# Mutating an antibody Fv against ferrous iron transport protein A

The target was ferrous iron transport protein A, a small protein involved in bacterial iron uptake.

Target sequence: MKNLREAKIGETVTVVKLRGEGAVKRRIMDMGLTKGATVYIRKVAPLGDPIEVTVRGYELSLRKADAELIDVE

Starting Fv: VH: QVQLLQSGAELVRPGASVTLSCKASGYTSTNSPRHWVKQTPVRGLDWIGAFLPYQGKQASNQKVKGRAILTADKSSSTAYMELRSLTSEDSAVYYCTRFLGGDERPVWGTGTTVTVSS VL: DVLMTQTPLSLPVSLGGQASISCRSSQSFPNKALLALLEWYLQKPGQSPKLLIYKASNRFSGVPDRFSGSGSGTDFTLKISRVETEDLGVYYCFQSLQPQVTFGGGTKLEIK

This is the structural model for those sequences.
């Protein structure tokens, strides 16, 4: 299972599962990154942190730690 | 059941400002981005923008840039839109909506009618 | 900006007939984006818009099977078979592929 940090610039992926629990999972869901979401990888910093993505017409900057909790296909 | 409760109708004069509110309840993602959509009979539905509470930033339609200020209060799960420098062209019904990224049902508020008259 | 051009503006149909509404985008929607980013809404008089189709072709829960969405690239279609009075209203296509989100101009479905 690939996670969102492993996605490449220009790739479009679909959220399959959110890992983590409690406040971390709730924060990720509150950003709109829920199961079935289409995520476009706009930019990736050299060390994979942060990752800039487009979801639902808005742009998010994600930390490596959060992106690693988001399984994609 | 998810609800978006919008503030009541507004009657305002040209040049004034108005602030509309949109309170979310009934689900765990009550601080997700809220989008604002304008509706008039002539132009139909027209997206205004969204505010991203955890990012602390706004995305906006270029047509309203600078006049629409979008904010939110995470503790009350309430989103706000301030429209400045109102003209008669701003008379409309304004909806707040919640569009999550995934397969969840989008939620539309009941709408707030703003009437701008001289 | 992605422009969504919706035709026709007004669509008179007979009860029990078929309606077809076109939505064309100014930018191409890849197949994966099509699954997530193109939606169809119906707004009945006095109501908020309601989702009919998401990911271009998936009927939302409770939507009758006489509604179908299709399309790819820049061209998308909503078809309504056996039109009933409850189907009347304004139909909008909606995209959220690019910042900012946009709606089509709307198609008013009415009985001729």
């Amino acid at each position: 299972m690939k996670n969102l940090r492993e996605a490449k610039i220009g790739e479009t992926v679909t959220v399959v599962k959110l890992r983590g629990e409690g406040a971390v999972k709730r924060r990720i869901m509150d950003m709109g990154l829920t199961k079935g979401a289409t995520v476009y990888i706009r930019k990736v910093a050299p060390l994979g942190d942060p990752i800039e993505v487009t979801v639902r017409g808005y742009e998010l900057s994600l930390r490596k730690a959060d992106a690693e909790l988001i399984d994609v296909e | 059941q998810v609800q978006l409760l919008q503030s009541g109708a507004e009657l305002v004069r040209p040049g004034a400002s108005v602030t509309l509110s949109c309170k979310a309840s009934g689900y765990t993602s009550t601080n997700s981005p809220r989008h604002w959509v304008k509706q008039t009979p002539v132009r139909g539905l027209d997206w205004i923008g969204a505010f991203l509470p955890y990012q602390g930033k706004q995305a906006s339609n270029q047509k309203v840039k600078g006049r629409a200020i979008l904010t939110a209060d995470k503790s009350s799960s309430t989103a706000y839109m301030e429209l400045r420098s109102l003209t008669s062209e701003d008379s409309a019904v304004y909806y707040c909506t919640r569009f999550l990224g995934g397969d969840e049902r989008p939620v539309w508020g009941t709408g707030t009618t703003v009437t701008v008259s001289s | 900006d992605v422009l969504m051009t919706q035709t026709p503006l007004s669509l008179p149909v007979s009860l029990g007939g078929q309606a077809s509404i076109s939505c064309r985008s100014s930018q191409s929607f890849p197949n994966k984006a099509l699954l997530a980013l193109l939606e169809w809404y119906l707004q009945k008089p006095g109501q908020s818009p309601k989702l009919l189709i998401y990911k271009a072709s998936n009927r939302f829960s409770g939507v009758p099977d006489r509604f179908s969405g299709s399309g790819s690239g820049t061209d998308f279609t909503l078809k309504i078979s056996r039109v009933e009075t409850e189907d009347l209203g304004v139909y909008y296509c909606f995209q959220s592929l690019q910042p900012q989100v946009t709606f089509g101009g709307g198609t008013k479905l009415e009985i001729k």

The site spanned a helix bearing Arg27, Asp30 and Met31, the stretch from Gly32 to Tyr40, and strands flanking the Arg56–Gly57 turn, including Tyr58 and Leu60. Antibody residues are marked VH or VL and numbered sequentially along each chain; unmarked residues are the target's.

Nothing was measured: every structure and effect here came from a prediction. Each round was made from, and compared with, the best design so far, called the reference.

## Round 1: VH 101 and VL 96

Leucine in place of VH Gly101, with threonine in place of VL Ser96, was computed to be unfavorable. The threonine kept the serine's contacts with Arg56 and Gly57. The leucine packed against Gly32 and Arg56 but lost glycine's backbone hydrogen bond to Gly32, and neighboring bonds to Thr34 disappeared.

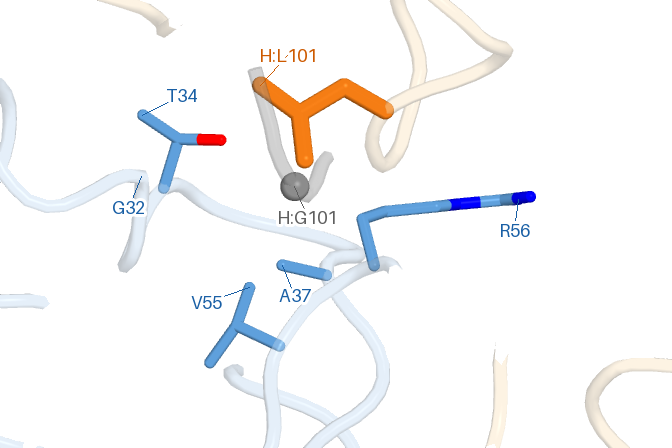
Leucine in place of VH Gly101 near Gly32 and Arg56, with old side chains gray, new ones orange and target residues blue. Throughout, dashed lines are the polar contacts of just the one model drawn; the text goes by what most predictions agree on, which may be fewer bonds.

## Round 2: VH 52 and 101

Methionine in place of VH Leu52 and serine in place of VH Gly101 were together computed to be unfavorable. The pose shifted, with methionine reaching Met31 and serine hydrogen-bonding to Arg56. The backbone bond to Gly32 was again lost, suggesting that this CDR-H3 turn suited glycine's flexibility, though neither replacement was tested alone.

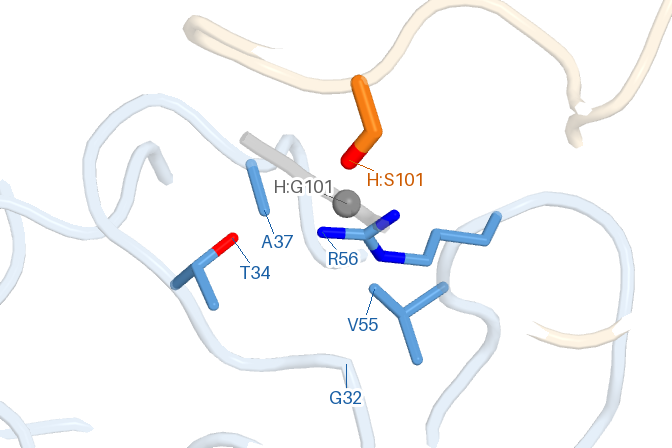
Serine in place of VH Gly101, with Gly32, Thr34 and Arg56.

## Round 3: VL 101

Proline in place of VL Val101 was computed to be neutral, and the reference stood. The valine had only grazed Arg56 and Gly57, while the proline packed against Gly57 to no evident benefit.

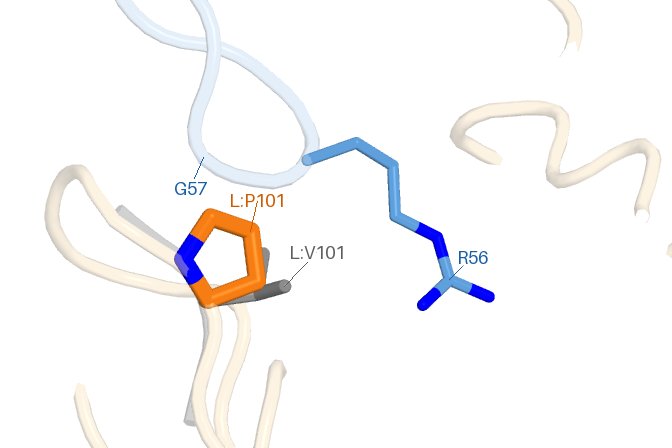
Proline in place of VL Val101, beside Arg56 and Gly57.

## Round 4: VH 32

The computed effect of lysine in place of VH Ser32 was unfavorable. Packing on Asp30 became a salt bridge, but the pose shifted and CDR-H3 lost backbone bonds to Gly32, Thr34 and Arg56. The charge pair and new Gly57 contacts apparently did not repay that disruption.

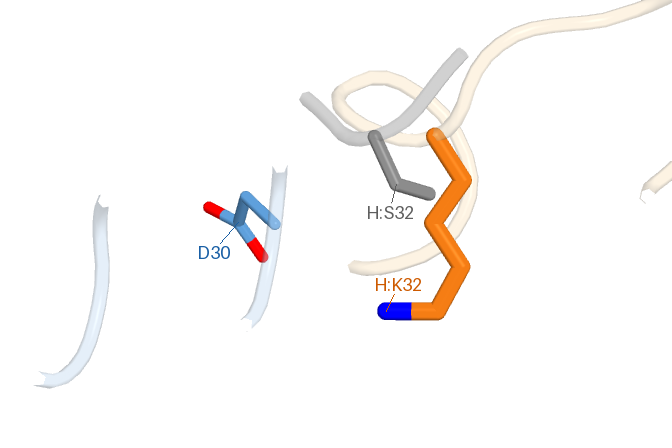
Lysine in place of VH Ser32, with Asp30.

## Round 5: VH 52

Valine in place of VH Leu52 was computed to be favorable and became the reference. Leucine had packed on Tyr58; valine touched both Tyr58 and Leu60, and VH Gln55 gained packing on Met31. The shorter hydrophobic side chain probably let CDR-H2 settle more snugly on this nonpolar patch.

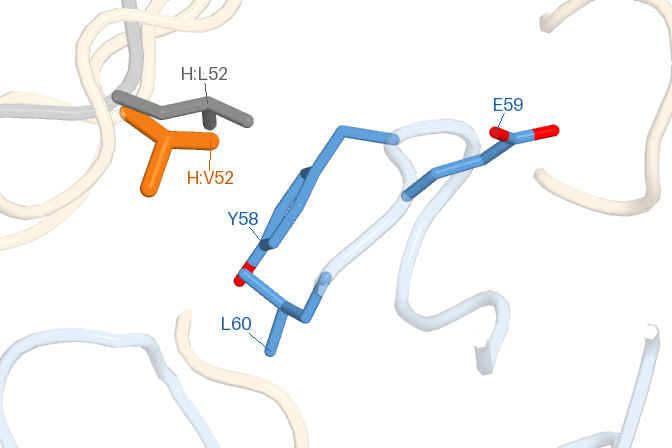
Valine in place of VH Leu52, with Tyr58, Glu59 and Leu60.

## Round 6: VH 104

Phenylalanine in place of VH Glu104 was computed to be unfavorable. The ring still packed on Thr34 but could not make glutamate's hydrogen bond, and nearby backbone bonds to Thr34 and Lys35 were lost. This edge seemed to prefer a polar partner.

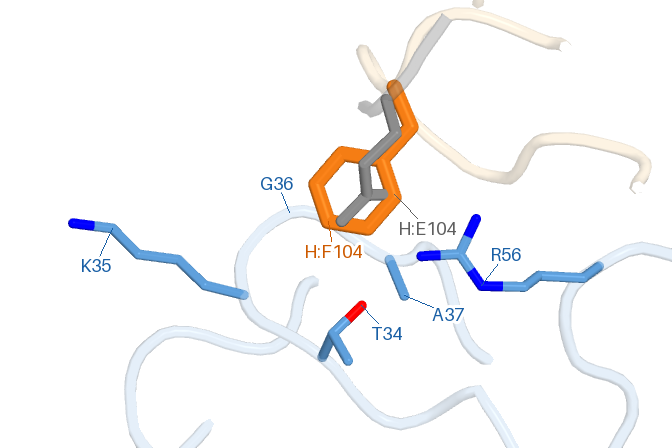
Phenylalanine in place of VH Glu104 near Thr34 and Lys35, with the old binder laid onto the new pose.

## Round 7: VH 52 and 55

Tyrosine in place of VH Val52, with asparagine in place of VH Gln55, was computed to be strongly unfavorable. The Fv adopted a different pose in which neither position packed on Leu60, and glutamine's hydrogen bond to the Ser61 backbone was gone. Extra bulk, shorter reach or both could have been responsible.

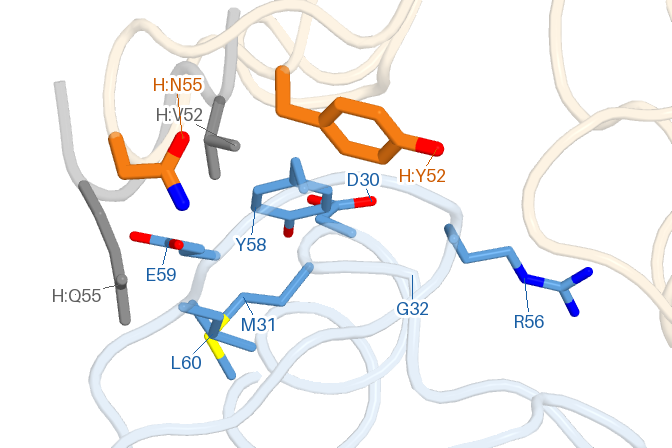
Tyrosine in place of VH Val52 and asparagine in place of VH Gln55, near Met31, Tyr58 and Leu60.

## Round 8: VH 33 and 54

Valine in place of VH Pro33 and phenylalanine in place of VH Tyr54 were computed to be favorable, and both entered the reference. Valine kept the packing on Met31 and Tyr58 and added a backbone hydrogen bond with Asp30, plausibly because it has the amide hydrogen that proline lacks. Phenylalanine packed on Arg27 and Asp30 as tyrosine had. The pair prevailed despite lost contacts with Thr34, Gly36 and Thr38.

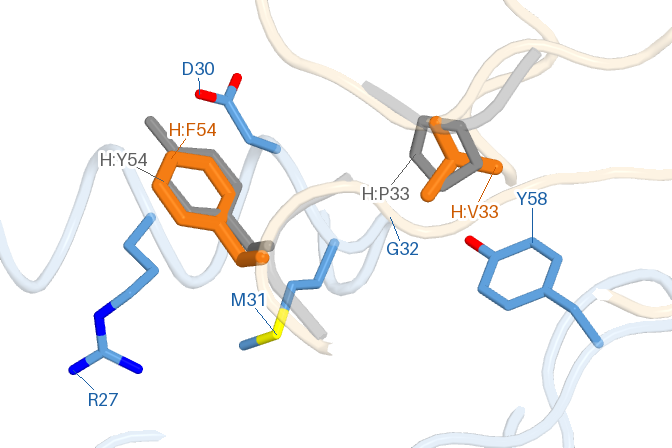
Valine in place of VH Pro33 and phenylalanine in place of VH Tyr54, with Arg27, Asp30, Met31 and Tyr58.

## Round 9: VH 33 and 103

Leucine in place of VH Val33, paired with serine in place of VH Asp103, had a strongly unfavorable computed effect. In a shifted pose, leucine kept Tyr58 but lost Met31 and the Asp30 bond, while serine lost aspartate's backbone bond with Lys35. Leucine may have been too large to sit against the helix.

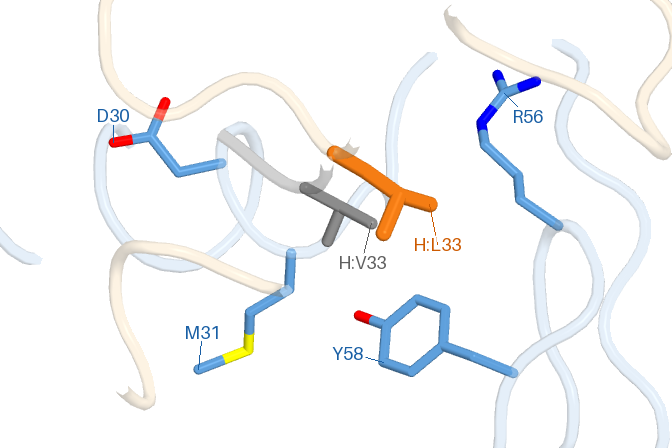
Leucine in place of VH Val33, with Asp30, Met31 and Tyr58.

## Round 10: VH 52 and VL 96

Tyrosine in place of VH Val52 and leucine in place of VL Ser96 were computed to be highly unfavorable. The original residues had packed on Tyr58 and Leu60, and on Arg56, respectively. The variant could not be placed reliably, so crowding was only a possible explanation.

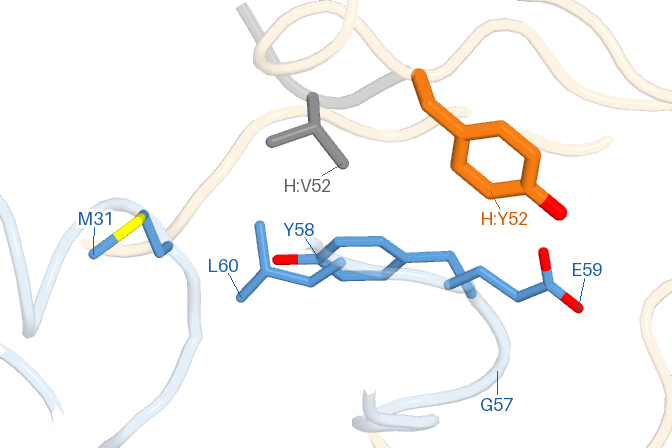
Tyrosine in place of VH Val52, near Tyr58 and Leu60.

## Round 11: VH 50 and 55

Isoleucine in place of VH Ala50, with alanine in place of VH Gln55, was computed to be strongly unfavorable. The binding pose changed, moving VH 50 from Tyr58 to Arg56. As in round 7, the shortened VH 55 packed on Tyr58 instead of Met31, Leu60 and Ser61, hinting that glutamine's length helped position CDR-H2.

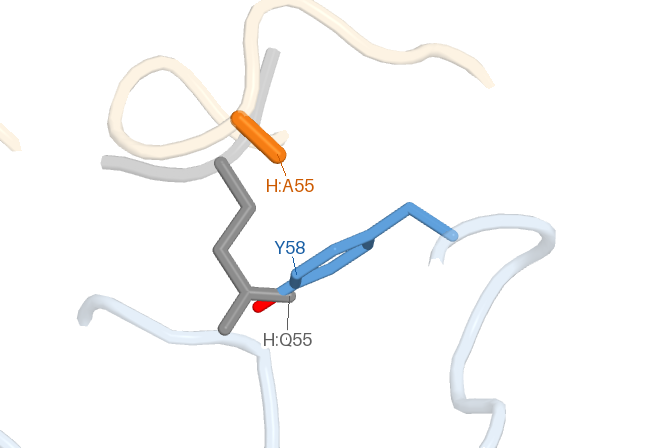
Alanine in place of VH Gln55 near Tyr58, with the old binder laid onto the new pose.

## Round 12: VL 100

Proline in place of VL Gln100 was computed to make little difference and was not kept. Neither residue touched the target consistently, although neighboring VL Pro99 gained packing on Thr54 and Gly57.

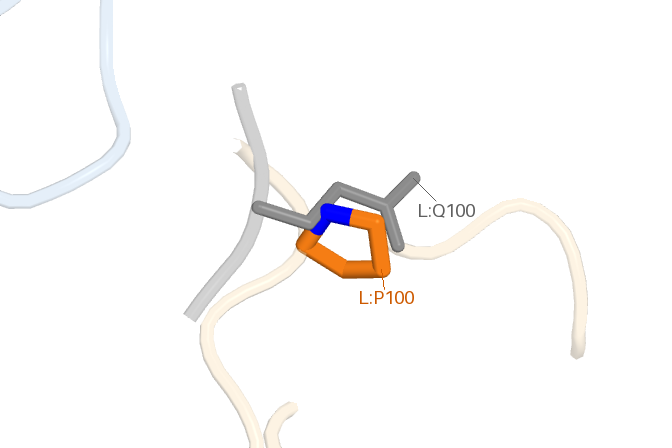
Proline in place of VL Gln100, with no target residue close enough to draw.

## Round 13: VH 29

Glycine in place of VH Ser29 was also computed to be neutral, leaving the reference unchanged. Serine had brushed Asp30 and glycine brushed Arg26 and Asp30, as befitted a peripheral position.

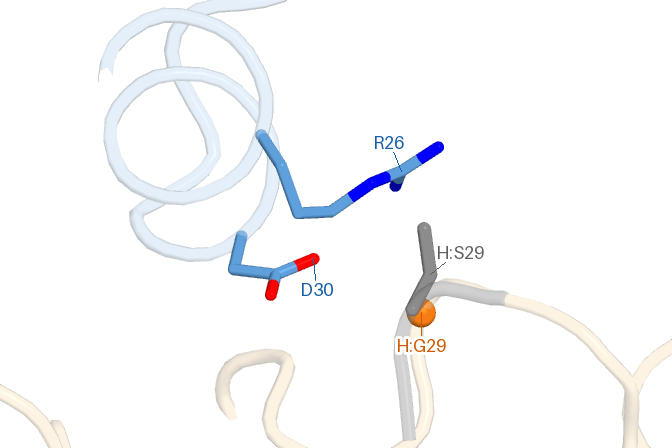
Glycine in place of VH Ser29, with Arg26 and Asp30.

## Round 14: VH 52 and 103

Asparagine in place of VH Val52, alongside tyrosine in place of VH Asp103, was computed to be unfavorable. Valine's packing on Tyr58 and Leu60 gave way to glancing contacts, perhaps because a polar amide suited that patch poorly. The tyrosine also lost the backbone bond with Lys35, so either mutation could have contributed.

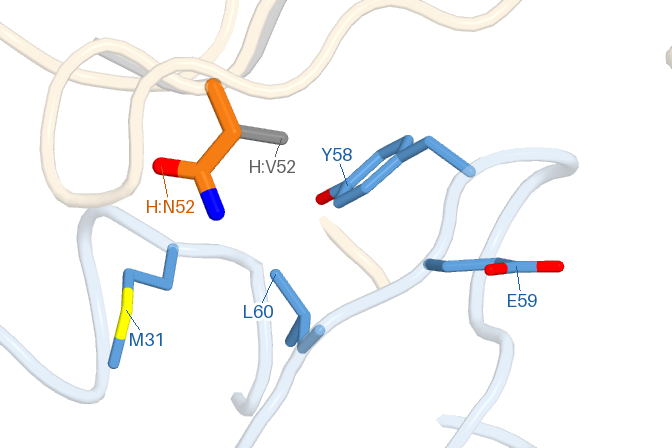
Asparagine in place of VH Val52, with Met31, Tyr58 and Leu60.

## Round 15: VL 39

Aspartate in place of VL Glu39 was computed to be about neutral, and glutamate stayed. The shorter acid lost the salt bridge with Arg56; the contacts did not explain why this cost so little.

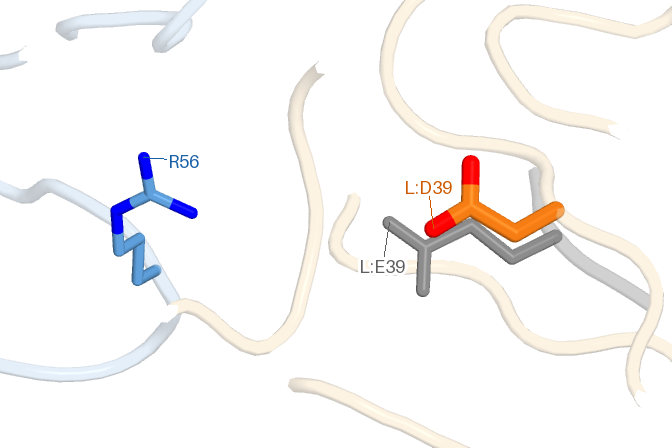
Aspartate in place of VL Glu39, with Arg56.

## Round 16: VH 54 and 100

Tyrosine in place of VH Phe54 and proline in place of VH Leu100 were computed to be favorable, giving a new reference. The restored tyrosine added Met31 to the packing on Arg27 and Asp30. Proline, like leucine, only skimmed the target around Gly32 and Arg56. It may have stiffened CDR-H3, but the two effects could not be separated.

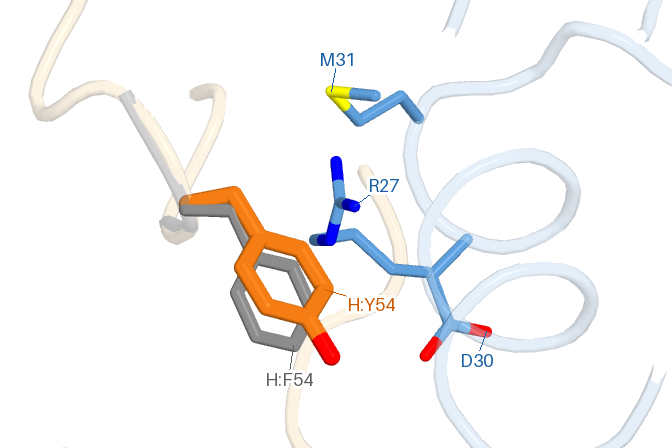
Tyrosine in place of VH Phe54, against Arg27, Asp30 and Met31.

## Round 17: VH 33 and VL 101

For lysine in place of VH Val33 and glutamine in place of VL Val101, the computed effect was strongly unfavorable. No dependable pose emerged. The valines had packed on Met31 and Tyr58, and on Arg56, respectively, and a long, charged lysine probably fitted the first patch badly.

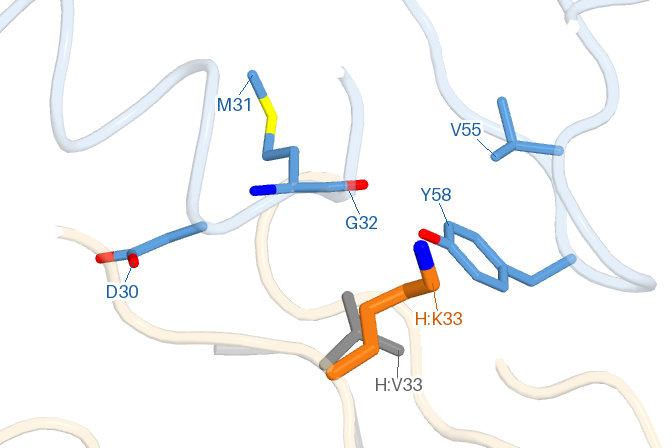
Lysine in place of VH Val33 near Asp30, Met31 and Tyr58, with the variant laid onto the earlier design's pose.

## Round 18: VH 100 and VL 98

Aspartate in place of VH Pro100, with arginine in place of VL Gln98, was computed to be unfavorable. Aspartate packed on Gly32 and Arg56 more closely than proline but formed no salt bridge. Arginine gave up glutamine's packing on Tyr40 and Thr54, and VL contacts with Thr12 and Arg56 also vanished, suggesting a loosened VL grip.

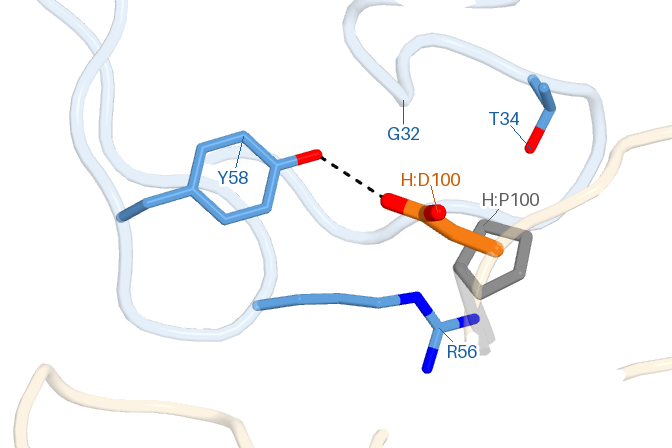
Aspartate in place of VH Pro100, with Gly32, Thr34 and Arg56.

## The resulting design and what the target favors

The round 16 design was the best overall, computed to be far more favorable than the start, with a confidently predicted interface. It carried valine in place of both VH Pro33 and VH Leu52, and proline in place of VH Leu100.

Final Fv: VH: QVQLLQSGAELVRPGASVTLSCKASGYTSTNSVRHWVKQTPVRGLDWIGAFVPYQGKQASNQKVKGRAILTADKSSSTAYMELRSLTSEDSAVYYCTRFPGGDERPVWGTGTTVTVSS VL: DVLMTQTPLSLPVSLGGQASISCRSSQSFPNKALLALLEWYLQKPGQSPKLLIYKASNRFSGVPDRFSGSGSGTDFTLKISRVETEDLGVYYCFQSLQPQVTFGGGTKLEIK

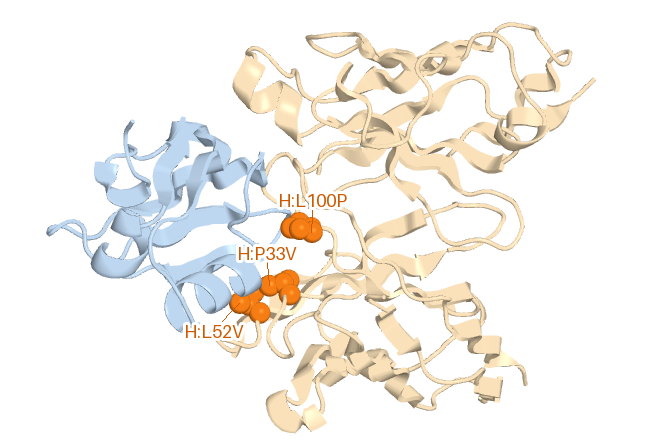
The final complex, with the target pale blue, the Fv pale orange and side chains that differ from the start as orange spheres.

The predictions favored compact hydrophobic residues over Met31, Tyr58 and Leu60: valine at VH 52, the only gain from a single mutation, and valine at VH 33, whose backbone also bonded to Asp30. The better designs had an aromatic ring at VH 54 against the helix and glutamine at VH 55 reaching Ser61. In CDR-H3 they had proline at VH 100, glycine at VH 101 and acidic residues at VH 103 and 104, beside Lys35 and Thr34. Arg56 was enclosed by both chains, including VH Phe99, VL Tyr41, VL Ser96 and VL Glu39, although the glutamate's salt bridge appeared dispensable.

The predictions argued against larger or polar residues at VH 33 and 52, shortening VH 55 and replacing VH Gly101, though all of that evidence came from paired mutations. They also disfavored phenylalanine at VH 104 and lysine at VH 32, both of which cost the neighboring backbone its hydrogen bonds to the target.